The target is a cell wall hydrolase from Nitrosomonas. Its site is a largely nonpolar surface formed by helices and a neighboring loop, and the binder is a helical miniprotein of 80 residues.

Target sequence: MGFRSQILVTSLAAICVLNRTASALEVKATRQSAVLDCNVVRRDETICLACNIYFEARGESLRTQTKVARVTLERLDNPAYPRTLCGVVWQPHQFSWTRDGKTDKVYDGDAWARALFLAGTMISDHRFGNKYINSDKAMNGVLWCHSKKVKPKWSHKMRPHVTDGGHIFYRKR

Starting binder sequence: MSFEERLRREFRELFSGEDDPFIVEVMINYLVELFKDLLKYVRGPFNEEDEEAAREYLESKGVPSPLANVMIRYLKEAKR

A model of the two together, with the target as the first chain:
């Protein structure tokens, strides 16, 4: 079991860092090494939520990322949705990033660490009754969101409920 | 000041005023839960293997190095 290699994809080209003579094997593989492939780790609830935060909202503030993740937790608590976080995140046709294996790879380690830390925080609060970070009542029943950069067809018939940062959030009336 | 109160204070000092203070407080609560989990895992005096395992665990949870450093120091104190 390789420590650090479990979370970070270590390039084989970095092998030349050890006591080896310089060679053509010393490649620039570190340029685009993936931290994680979300499609490979689909049983860890914290990682599933973090993957969704990362791909849906990695450029947003902590506050907006919290609301994006809250949508996933609202679905988890809704009987019409799967009963696990990973089930909710990987539900077919719900999040476009889940349908393309290439877009499931995490390359931004700093954004990943932040998403992972937030996911763990929110799952902990959810486990203990949604008393803190998950207590914003304005997000109750909010089951849909999208980036302002897109206009999904389903949103045309809905009235925005909350707007925060670069995202718009919706619930049934 | 209790052991836990000192730990929480040191975590808070590492969070600048840039983030929402409410979210910061909840993240501190989560850090304390991770600390308690690690405390249960270490059965004897805190050694170098325990430190490496704790850092790996904390990294797997996305915990930044400054916060992990505080946690390791308190684990060493608790298991002396």
């Amino acid at each position: 079991m390789g420590f650090r290699s479990q979370i970070l994809v270590t390039s084989l080209a970095a092998i030349c860092v050890l006591n080896r003579t310089a060679s053509a094997l010393e490649v620039k593989a570190t340029r685009q090494s993936a931290v994680l492939d979300c499609n490979v780790v689909r049983r860890d609830e914290t990682i599933c939520l973090a993957c969704n935060i990362y791909f849906e909202a990695r450029g947003e503030s902590l506050r907006t990322q919290t609301k994006v993740a809250r949508v996933t937790l609202e679905r988890l608590d809704n009987p019409a949705y799967p009963r696990t976080l990973c089930g909710v995140v990987w539900q077919p046709h719900q999040f476009s990033w889940t349908r393309d294996g290439k877009t499931d790879k995490v390359y931004d380690g700093d954004a990943w660490a932040r998403a992972l830390f937030l996911a763990g925080t929110m799952i902990s609060d959810h486990r203990f009754g949604n008393k803190y970070i998950n207590s914003d009542k304005a997000m109750n029943g909010v089951l849909w969101c999208h980036s302002k950069k897109v206009k999904p067809k389903w949103s045309h018939k809905m009235r925005p409920h909350v707007t925060d940062g670069g995202h718009i959030f919706y619930r049934k009336r | 000041m209790s052991f836990e109160e000192r730990l929480r204070r040191e975590f808070r000092e590492l969070f600048s005023g840039e983030d929402d203070p409410f979210i910061v407080e909840v993240m501190i609560n989560y850090l304390v839960e991770l600390f308690k989990d690690l405390l249960k895992y270490v059965r004897g005096p805190f050694n170098e293997e325990d430190e490496e395992a704790a850092r790996e665990y904390l990294e797997s949870k996305g915990v930044p190095s400054p916060l992990a450093n505080v946690m390791i120091r308190y684990l060493k104190e608790a298991k002396r």

The target's helices contribute Leu62, Phe117, Gly120, Thr121 and Ser124, and its loop adds Tyr132 and Ile133. Each variant is built on the working design, the best so far, and compared with it. All structures and effects described here are computed predictions, untested by experiment.

## Variant 1: Y30N and E56A

Binder Tyr30, in helix 2, lies against target Phe117, Gly120, Thr121 and Ser124, while Glu56, in helix 3, contacts target Phe3. The pair of edits is predicted to be affinity-enhancing, and this becomes the working design.

Asn30 keeps Phe117 and hydrogen-bonds to Thr121, while Ala56 only grazes target Asn19. The binder resettles, bringing its Phe15 and Glu18 onto target Leu62 but losing, among other contacts, its Asp20 salt bridge to target Arg63. Neither edit can be credited alone.

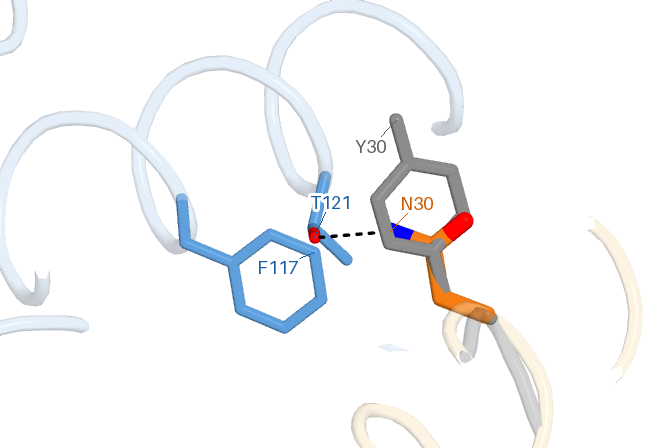
Y30N near target Phe117 and Thr121, with the old binder laid onto the new pose, the old side chain gray, the new one orange and target residues blue. Dashes in these pictures mark polar contacts in a single prediction; the text goes by what most predictions agree on, which may be fewer bonds.

## Variant 2: M27H

Binder Met27, in helix 2, rests on target Phe117, Leu118 and Thr121. M27H likely disfavors complex formation strongly, and is dropped.

No reliable placement emerges for the binder. A rigid, polar imidazole is probably a poor substitute for a flexible, nonpolar chain on this greasy surface.

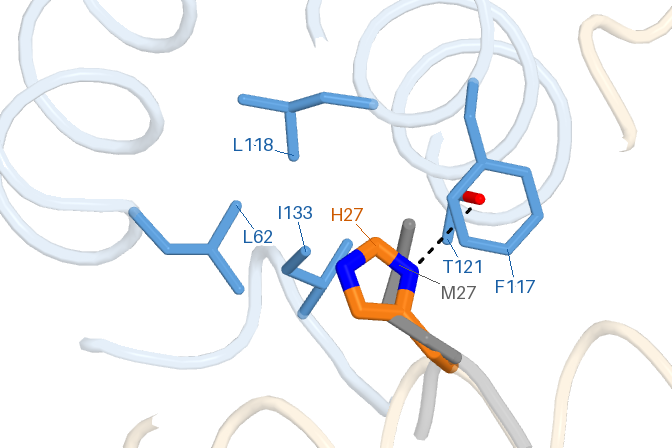
M27H with target Leu62, Phe117, Leu118, Thr121 and Ile133.

## Variant 3: M27K and L31M

Met27 changes again, now with binder Leu31, which contacts target Phe117 one helical turn away. Predicted binding deteriorates sharply, so neither edit is kept.

The binding arrangement is again uncertain. Burying lysine's charge among nonpolar residues is a plausible cause, although L31M may contribute.

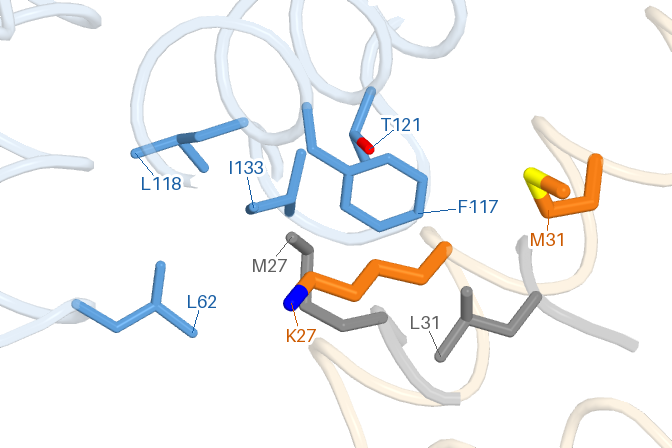
M27K and L31M with target Leu62, Phe117, Leu118, Thr121 and Ile133.

## Variant 4: V63A

Binder Val63, in the loop after helix 3, leans on target Phe117. Of the two, the working design is the better predicted binder by far, and it stays.

The variant cannot be positioned with confidence. Alanine lacks valine's branching methyl groups, which probably help enclose the Phe117 ring.

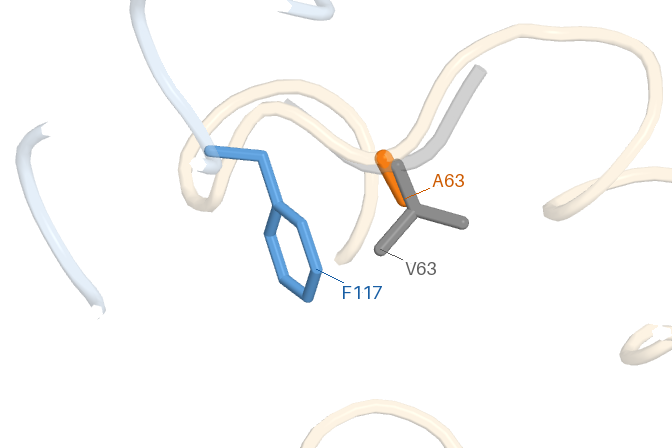
V63A beside target Phe117.

## Variant 5: F22L and E59P

Binder Phe22, in helix 2, sits against target Tyr132, and Glu59, in helix 3, brushes target Leu116. This variant is predicted to be affinity-reducing and is set aside.

Leu22 only skims Tyr132 and Ser135, and Pro59 skims Ala113 and Leu116. Despite some gains elsewhere, binder Val26 leaves the target loop and Val63 leaves Phe117. The lost aromatic contact, proline's strain on a helix, or both could be responsible.

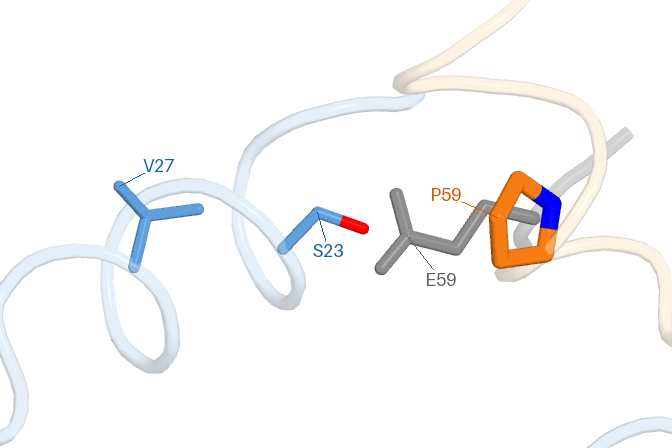
E59P with target Ser23 and Val27.

## Variant 6: Y41D

Binder Tyr41, in helix 2, touches target Leu12, outside the main site. Y41D likely leaves complex formation unaffected, and is not adopted.

Asp41 meets target Gly2 and Phe3, hydrogen-bonding to the Phe3 backbone, while the binder moves and its Val26 loses target Ile133. These changes may cancel, or contacts near the target's N-terminus may matter little.

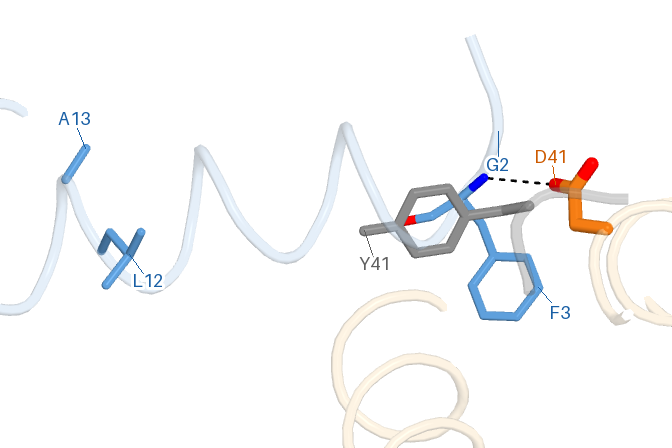
Y41D with target Gly2, Phe3, Leu12 and Ala13.

## Variant 7: M27F and A56L

Binder Met27 contacts target Phe117, Leu118 and Thr121, whereas Ala56 hardly reaches Asn19. Modelled binding deteriorates greatly, and the working design stands.

Phe27 reaches target Leu62, Phe117, Leu118 and Ile133, and Leu56 finds no lasting partner. The binder is repositioned, and its Val26 comes off Ile133. The ring may fit poorly even though it is nonpolar, but its effect cannot be separated from that of A56L.

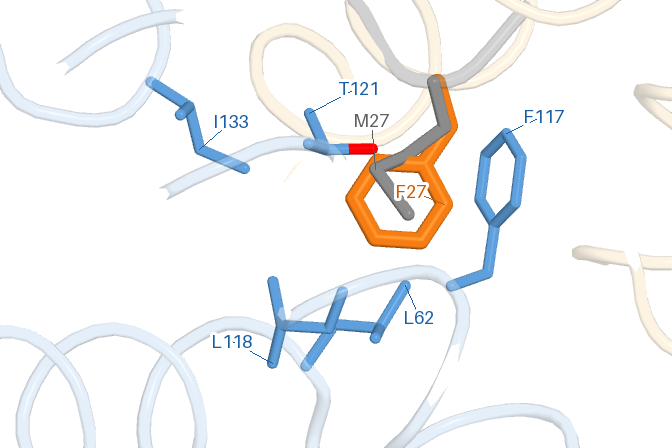
M27F with target Leu62, Phe117, Leu118, Thr121 and Ile133.

## Variant 8: V26A and A53E

Binder Val26, in helix 2, lies against target Tyr132 and Ile133, and Ala53, in helix 3, grazes target Cys16. Here the better predicted binder is the variant, which becomes the working design.

Ala26 retains Ile133, and Glu53 just brushes target Phe3. As the binder reseats, its Ile23 gains target Ile133, Glu25 gains Tyr132 and Met27 gains Leu62, while its Phe15 and Glu18 release Leu62. A smaller residue 26 may let helix 2 nestle against the loop, though A53E could share the credit.

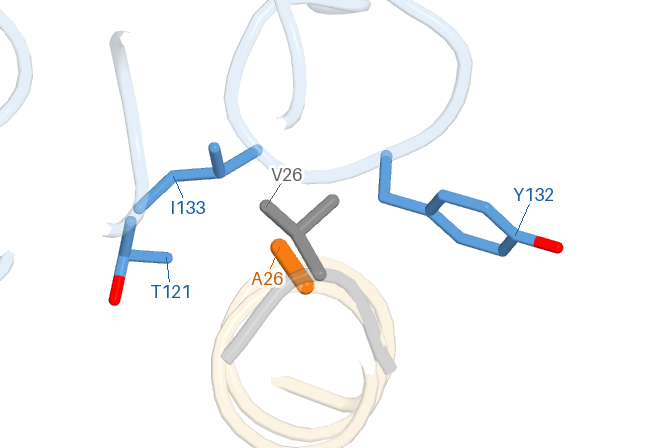
V26A near target Thr121, Tyr132 and Ile133, with the old binder laid onto the new pose.

## Variant 9: E53D and A56T

In helix 3, binder Glu53 lightly touches target Phe3, and Ala56 now has no consistent partner. The pair is predicted to be strongly affinity-reducing and is discarded.

The binder moves, and neither new residue holds the target, so the contacts do not explain the loss. Aspartate and threonine both suit helices less well than the residues they replace, which might unsettle helix 3.

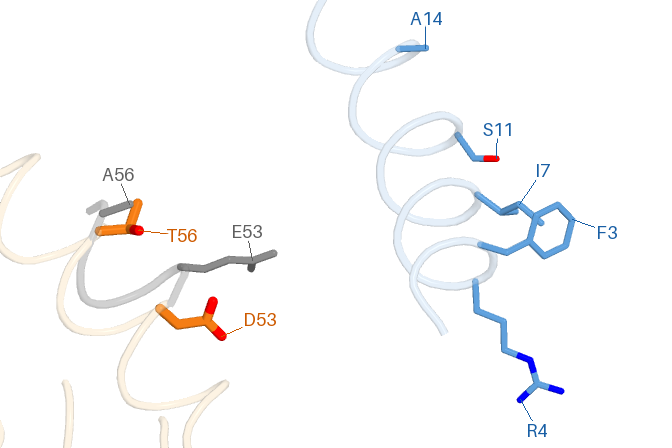
E53D and A56T with target Phe3, Arg4, Ile7, Ser11 and Ala14.

## Variant 10: A26K

Binder Ala26 sits against Ile133 in the target loop. A26K likely disfavors complex formation by a wide margin, so alanine stays.

No dependable arrangement is found. A long, charged side chain probably cannot fit a space that accepts alanine or valine.

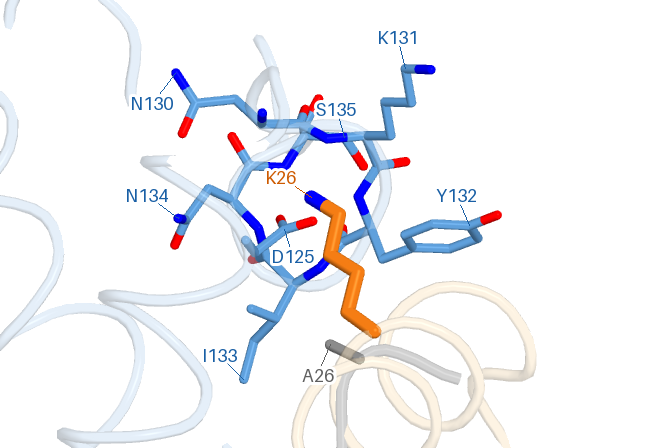
A26K laid onto the earlier design's pose, near target Asp125 and the loop from Asn130 to Ser135.

## Variant 11: N30F

Binder Asn30 now contacts target Thr121 and Ser124, with a hydrogen bond to Thr121. Predicted binding improves, and N30F enters the working design.

With some movement of the binder, Phe30 covers target Phe117, Gly120, Thr121 and Ser124, as the original tyrosine did. Glycine has no side chain, so it likely leaves room for a ring to lie flat, burying enough surface to outweigh the lost hydrogen bond. This also cautions against crediting asparagine for variant 1.

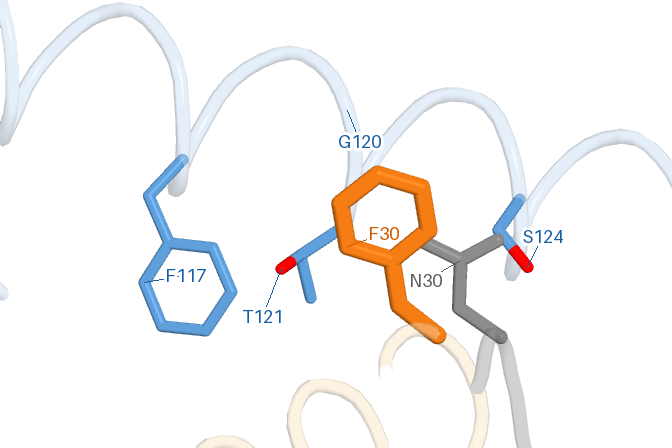
N30F with target Phe117, Gly120, Thr121 and Ser124.

## Variant 12: D37R

Binder Asp37, farther along helix 2, makes no persistent target contact. Neither the variant nor the working design is predicted to bind better, so Asp37 remains.

The binder adjusts, and Arg37 comes close to target Arg127. Like charges repel, but water may screen them at the edge of the site.

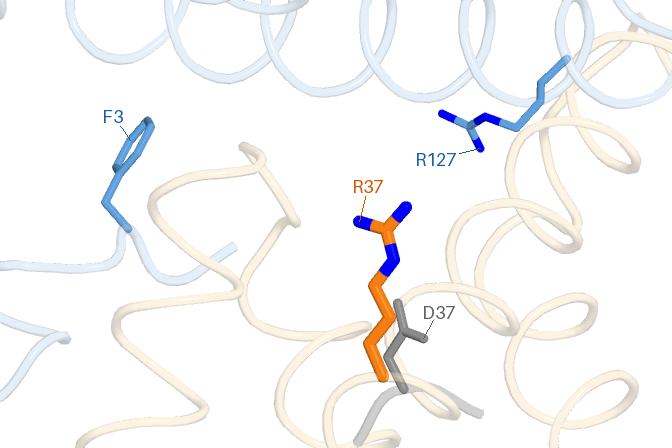
D37R with target Phe3 and Arg127.

## Variant 13: F30Y

Binder Phe30 spans target Phe117, Gly120, Thr121 and Ser124. Restoring tyrosine is classed as affinity-neutral in the prediction, and phenylalanine is retained.

Tyr30 covers the same residues despite a change in the binder's placement. The ring appears to be what matters, with the hydroxyl making little difference.

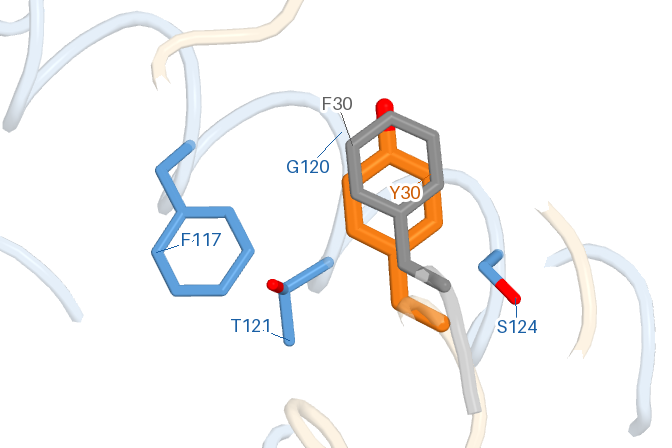
F30Y with target Phe117, Gly120, Thr121 and Ser124.

## Variant 14: Y57Q

Binder Tyr57, in helix 3, has no regular contact with the target. Y57Q likely disfavors complex formation and is not kept.

Gln57 makes no lasting contact either, so the interface offers no explanation. Tyrosine may help support the binder's own fold.

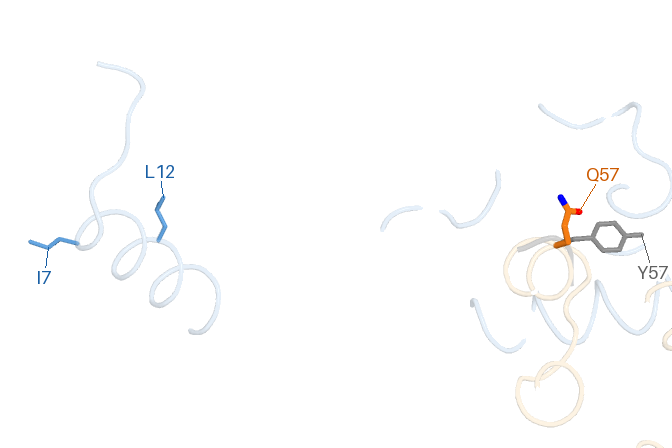
Y57Q with target Ile7 and Leu12.

## Variant 15: I23M and A56M

Binder Ile23, in helix 2, lies against target Leu62 and Ile133, while Ala56 has no steady partner. Expected binding remains comparable, and the working design is unchanged.

Met23 keeps the same partners, Met56 gains none, and the binder moves so that its Ala26 meets target Asp125. Position 23 seems to accept another nonpolar chain of similar size, though opposing effects of the edits cannot be excluded.

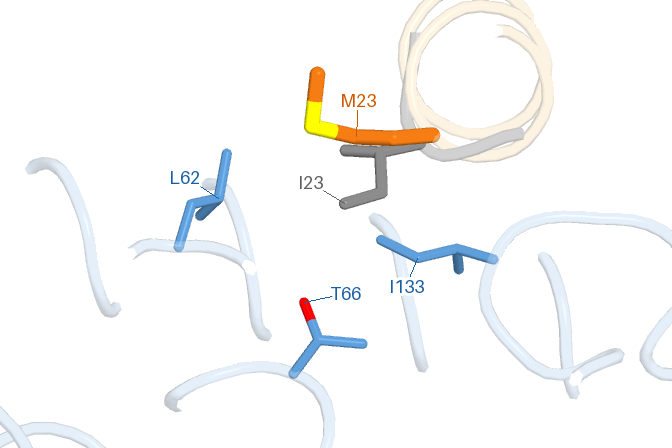
I23M with target Leu62, Thr66 and Ile133.

## What this target wants

The best design overall is variant 11, which differs from the start by V26A, Y30F, A53E and E56A. It is predicted to bind far better than the start, with a confidently modelled interface.

Final binder sequence: MSFEERLRREFRELFSGEDDPFIVEAMINFLVELFKDLLKYVRGPFNEEDEEEARAYLESKGVPSPLANVMIRYLKEAKR

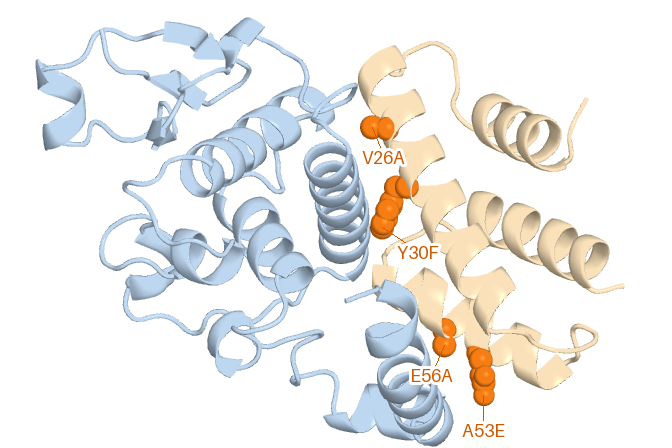
The whole final complex, with the target pale blue, the binder pale orange and side chains that differ from the start as orange spheres.

The predictions favor a nonpolar enclosure around target Phe117, supplied by binder Met27, Phe30, Leu31, Val63, Pro64 and Leu67. They prefer flexible methionine at 27, valine over alanine at 63, and an aromatic ring at 30 to lie across target Gly120.

Toward the target loop, they favor a small residue at binder position 26 and isoleucine or methionine at 23, between target Leu62 and Ile133. Binder Phe22 and Glu25 meet target Tyr132. The final model also links binder Glu33 to target Ser124 and Arg127, and the backbone of binder Lys61 to that of Phe117, although no variant tests these polar contacts.

The predictions argue against lysine at binder position 26, polar or charged replacements at 27, and less fill beside Phe117. They also favor keeping Tyr57 and avoiding poor helix formers in helix 3, even where that helix scarcely meets the target.